User: The target is a peptidase S24/S26A/S26B/S26C domain-containing protein from Eubacteriales.

Target sequence: MHKASVRLEQLMPIILEQIKAGESVQFTPQGTSMRPTIYGGRDQVVLSALPEKLRKYDLPLYRRDNGQYVLHRILKVGESYTCIGDNQYEYEEGVRQDQMLALAKGFIRKGKYHSVDSVSYKCYCRFWHYTRFLRHFWYWLCGGIKRRTAKLFGKGK

Starting minibinder: MEPLRVEKYELENAILEAIEYDDGTVEVYIEVNSDDDDEIRPDFKITFKAKNDDPISIFKAKLRAKKFVKKILELAQ

Expert: Every structure and binding outcome here comes from computation, not from experiment.

User: What do R64K and K71E do to the binder?

Expert: Predicted affinity is about the same, so the start remains the current lead. Both swaps lie in the binder's helix. K64 keeps the salt bridge to target E23, while E71 loses the one to target E17 but still rests against target I14. The E17 pairing therefore seems dispensable.

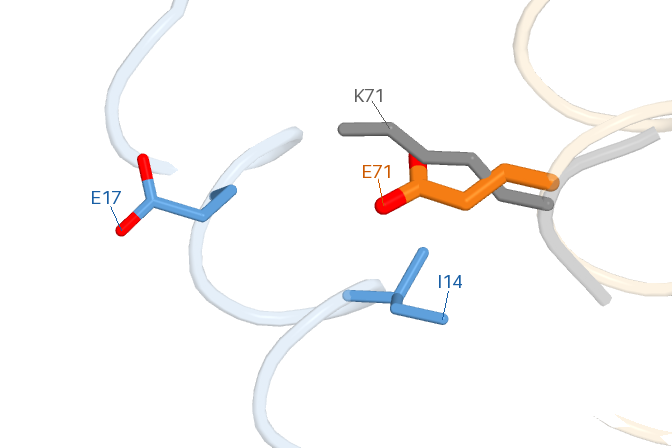
K71E beside target I14 and E17, with the old side chain gray, the new one orange and target residues blue. Throughout, dashed lines are the polar contacts of just the one model drawn; only those that persist from model to model count as bonds in the text.

User: How about K45E, F48V and L75E?

Expert: This variant is predicted to bind worse. E45, in the binder's fourth strand, keeps its backbone hydrogen bonding to target Q26 but no longer packs against it. V48 still reaches target E23, and E75 in the helix stays on target I14 but leaves Q10. Thinner packing may explain the drop, though no swap is isolated.

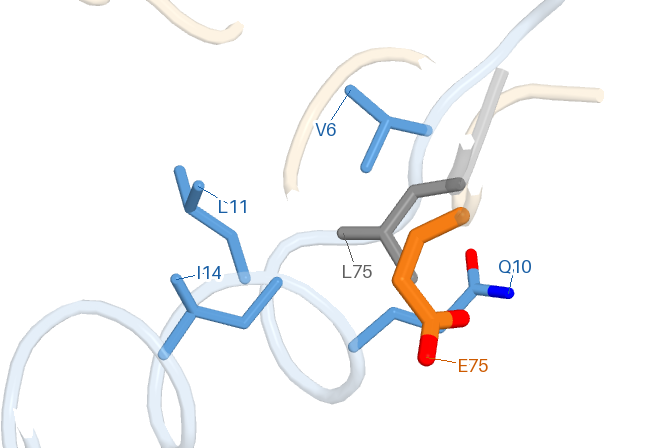
L75E with target V6, Q10, L11 and I14.

User: And A14L with T47I?

Expert: Predicted binding hardly changes. Binder L14, in the second strand, only grazes target V6. I47 makes the same backbone pairing with target S24 as threonine does, a bond that needs no particular side chain.

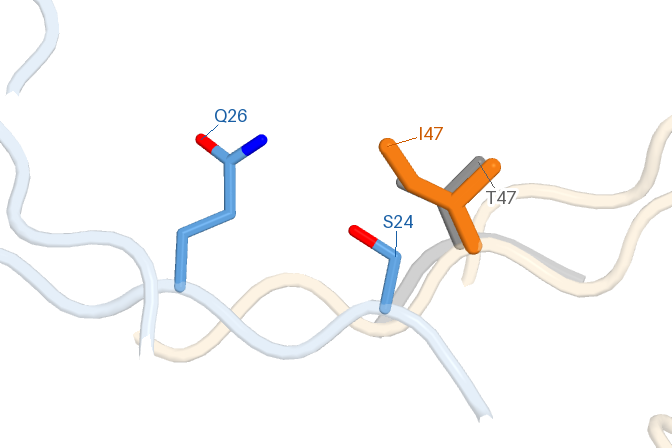
T47I near target S24 and Q26.

User: What happens with L11A, R64G and L75A?

Expert: Predicted affinity falls. Binder position 11, in the first strand, only brushes target K3, A4 and V6 either way. G64 gives up target E23, and A75 trades packing on target Q10 and I14 for a backbone hydrogen bond to Q10. All three swaps remove bulk, and any could contribute.

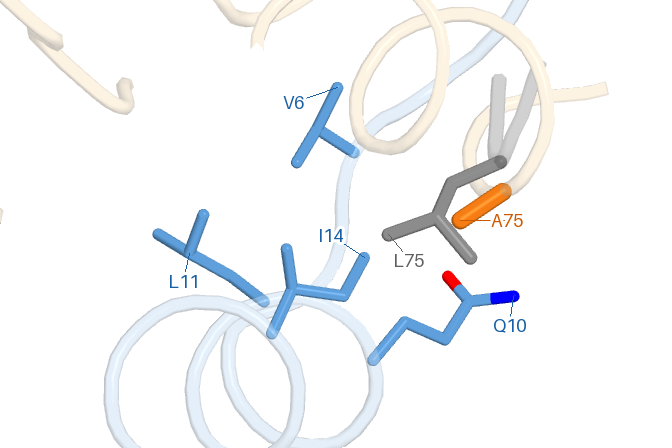
L75A with target V6, Q10, L11 and I14.

User: What if L11A comes with I40Q and R64E?

Expert: The variant is a poorer predicted binder. Q40, in a loop, loses a faint contact with target Y69. E64 loses the salt bridge to target E23, and the like charges may repel. Since L11A is shared with the previous variant, position 64 cannot take the blame alone.

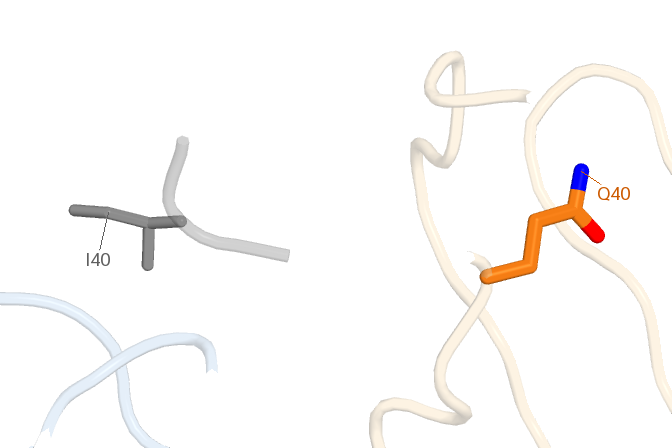
I40Q, with the old binder laid onto the new pose and no target residue close enough to draw.

User: What about F48Y and R64T?

Expert: The prediction stays level. Y48 still lies against target E23 and adds a hydrogen bond to target Q18, while T64 loses the salt bridge and scarcely reaches E23. The gain may offset the loss, or neither may matter much.

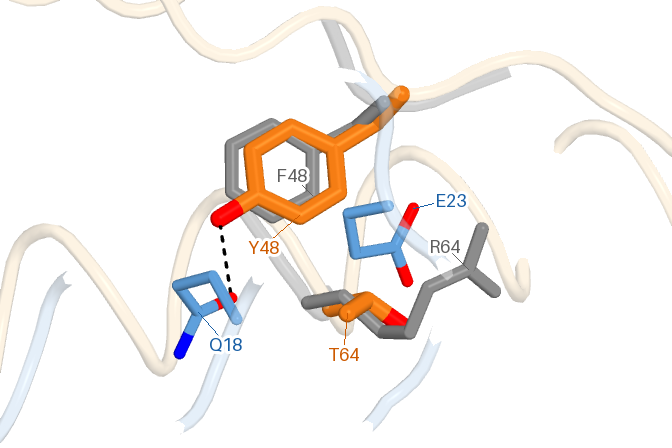
F48Y and R64T with target Q18 and E23.

User: How do E12K and F68W fare?

Expert: They make the design less likely to bind, by the model. K12, in a loop, keeps its contact with target K3 and backbone pairing with A4, and adds S5. W68 in the helix meets target I14, I15 and Q18 just as phenylalanine does. These contacts do not explain the decline.

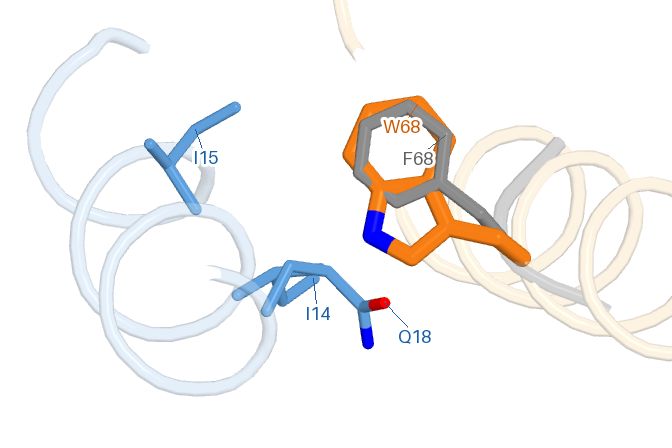
F68W against target I14, I15 and Q18.

User: And E12K with I72V?

Expert: Predicted affinity holds steady. K12 behaves as before, while the shorter V72 leaves target I14 and only skims target L11. With E12K tolerated here, F68W is the likelier culprit in the previous variant, perhaps because its larger ring fits less well.

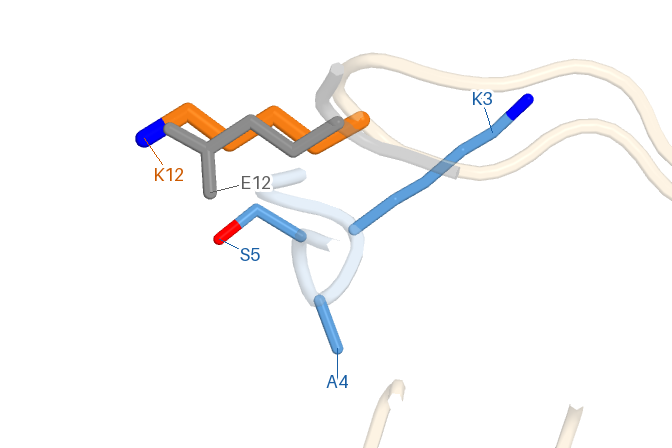
E12K beside target K3, A4 and S5.

User: What comes of E10A, V32M and F44P?

Expert: This combination is predicted to bind worse. A10 remains marginal near target K3, and M32 in the third strand gains packing on target V6, R7 and L8. Binder F44 covers a hydrophobic patch of target L11, M12, I15 and F27, but proline reaches only I15 and F27. That loss probably outweighs the gain, and proline may also distort the strand.

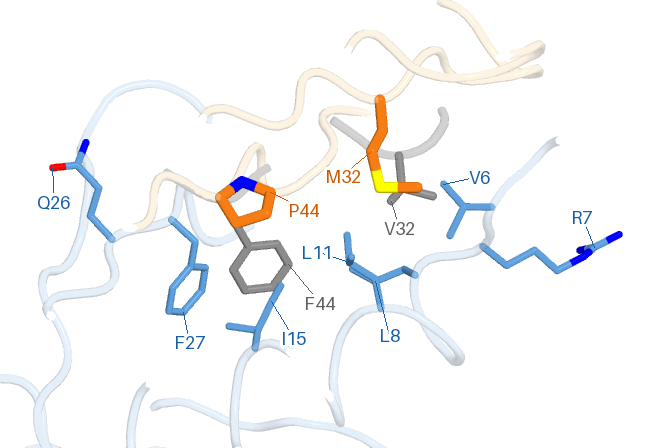
F44P and V32M with target V6, R7, L8, L11, I15, Q26 and F27.

User: What about I30M and F44Y?

Expert: Predicted affinity falls sharply. M30, in the third strand, keeps target L11 and adds I15. Y44 loses target L11, and binder I46 and F68 both slip off I15. A hydroxyl may be costly in this oily patch, or methionine may crowd its neighbours.

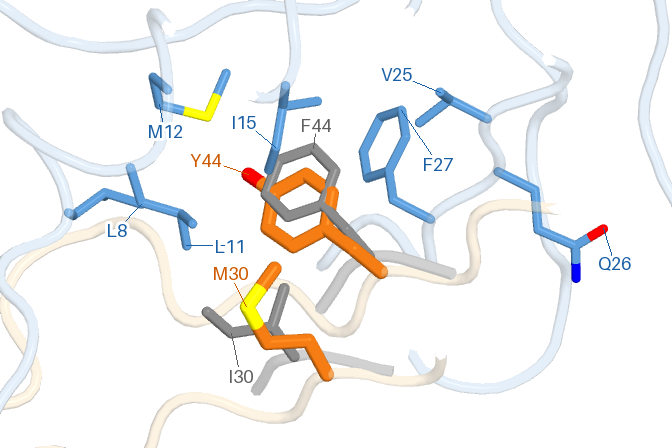
F44Y and I30M with target L8, L11, M12, I15, V25, Q26 and F27.

User: How do L11F, T47I and F48Y do together?

Expert: The variant is a better predicted binder and becomes the current lead, carrying all three swaps forward. Binder F11 packs against target A4 and V6, which leucine only brushes. I47 keeps the backbone pairing with target S24, and Y48 hydrogen-bonds to target Q18. T47I and F48Y each appear in earlier level variants, which points toward the added ring at 11, although the combination may matter.

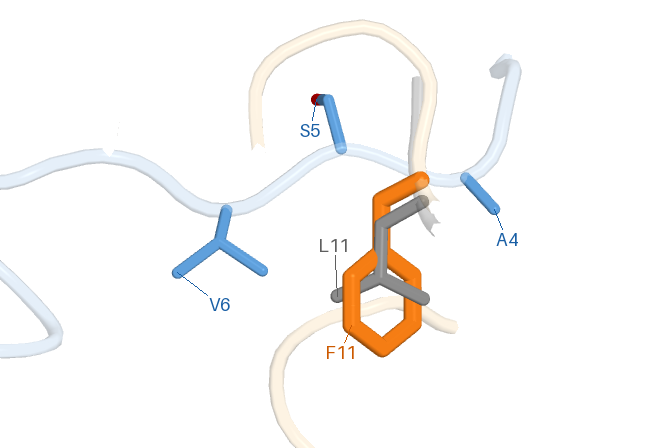
L11F beside target A4, S5 and V6.

User: What do I46G and I72E do?

Expert: The design is far less likely to bind, by the model, which finds no reliable placement for it. In the current lead, binder I46 rests on target Q18 and V25, and I72 on target I14. Glycine removes a hydrophobic side chain and may loosen the strand, while glutamate brings charge to a nonpolar contact. Either could be responsible.

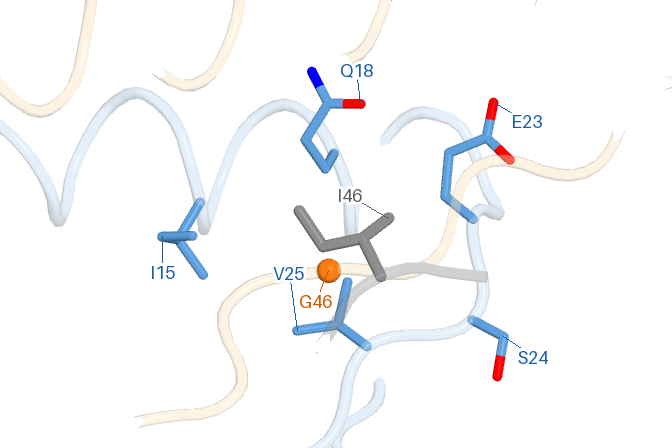
I46G, laid onto the earlier design's pose, with target I15, Q18, E23, S24 and V25.

User: And I40P with R41E?

Expert: Predicted binding is essentially unchanged, so the current lead stays. P40 moves from target Y69 and V70 to Q30, and E41 forms a backbone hydrogen bond to Q30, which arginine hardly reaches. This binder loop appears able to exchange contacts at little cost.

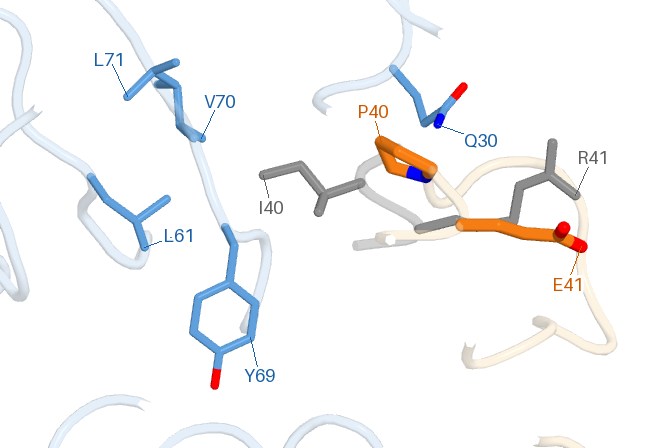
I40P and R41E with target Q30, L61, Y69, V70 and L71.

User: What about I30D, D38H and Y48K?

Expert: This is a far poorer predicted binder, with no dependable bound structure to inspect. In the current lead, binder I30 sits on target L11, D38 in a loop grazes target Q30, and Y48 engages target Q18 and E23. Burying aspartate against leucine is a plausible cause, but the other swaps may contribute.

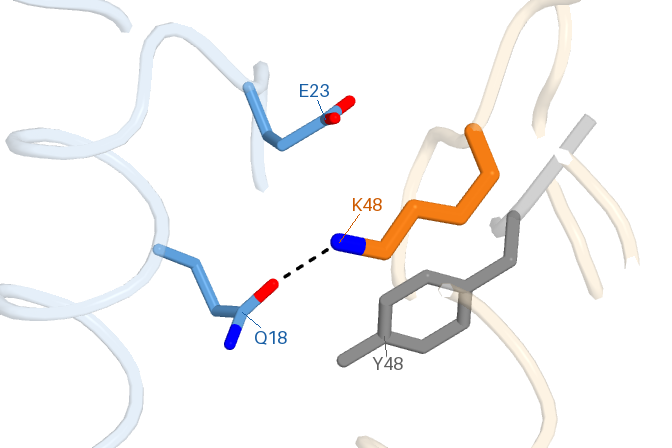
Y48K near target Q18 and E23.

User: How do I47T and F68Q turn out?

Expert: Predicted affinity drops. T47 preserves the backbone pairing with target S24. Q68 hydrogen-bonds to target Q18 but abandons I14 and I15, and binder K71 and I72 also lose target I14. Since position 47 seems tolerant, the likelier cause is that a polar bond cannot replace the ring's hydrophobic packing.

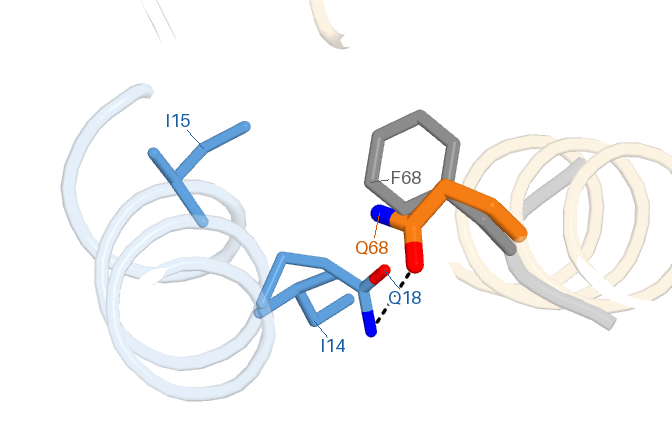
F68Q with target I14, I15 and Q18.

User: What do P42A and K45L give?

Expert: The variant is predicted to bind better and becomes the current lead, with both swaps kept. A42 still touches target L8, and L45 retains both packing and backbone pairing with target Q26. Elsewhere, binder E10 gains a salt bridge to target K3, while F11 loses target A4 and I46 loses target Q18. Removing proline may relax the strand, or leucine may sit better on Q26, but the contacts do not settle it.

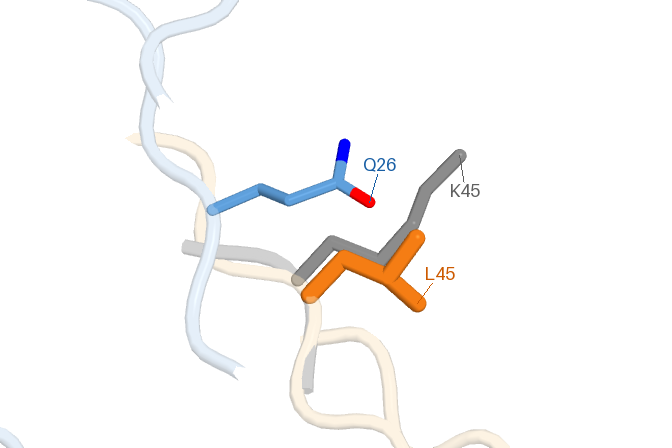
K45L against target Q26.

User: Which design is best overall?

Expert: That last variant is the best predicted binder. It carries L11F, P42A, K45L, T47I and F48Y, and its modelled interface is confident.

Final sequence: MEPLRVEKYEFENAILEAIEYDDGTVEVYIEVNSDDDDEIRADFLIIYKAKNDDPISIFKAKLRAKKFVKKILELAQ

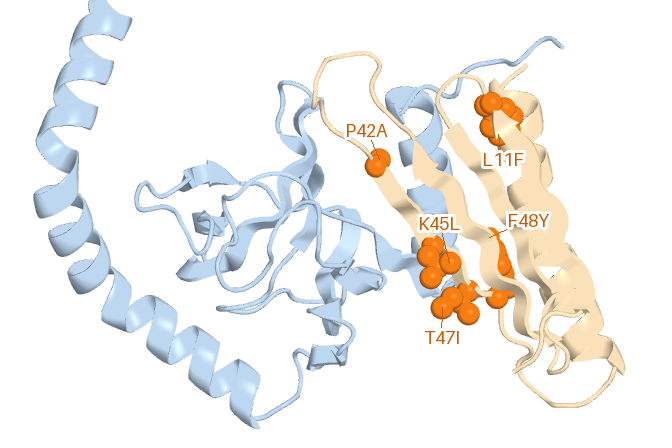
The final complex, with the target pale blue, the binder pale orange and side chains that differ from the start as orange spheres.

User: What does this target want from a binder?

Expert: The predictions favor a strand that pairs with the backbone of target S24 and Q26, beside a hydrophobic face covering target L11, M12, I14, I15, V25 and F27. Binder F44 and F68 appear central to that face, supported by I30, I46 and I72. At the other end of the interface, they favor backbone bonds from binder 12 and 13 to target A4 and V6, with phenylalanine at 11 against V6.

Along the pairing strand, the best design has alanine at 42, leucine at 45, isoleucine at 47 and a tyrosine at 48 that reaches target Q18. The salt bridges from binder 64 and 71 look less essential, and the loop at 40 and 41 seems permissive.

The predictions argue against charge at binder 30 or 72, glycine at 46, proline or tyrosine at 44, tryptophan or glutamine at 68, and alanine at 11. Each appears only alongside other swaps, so these warnings are inferences.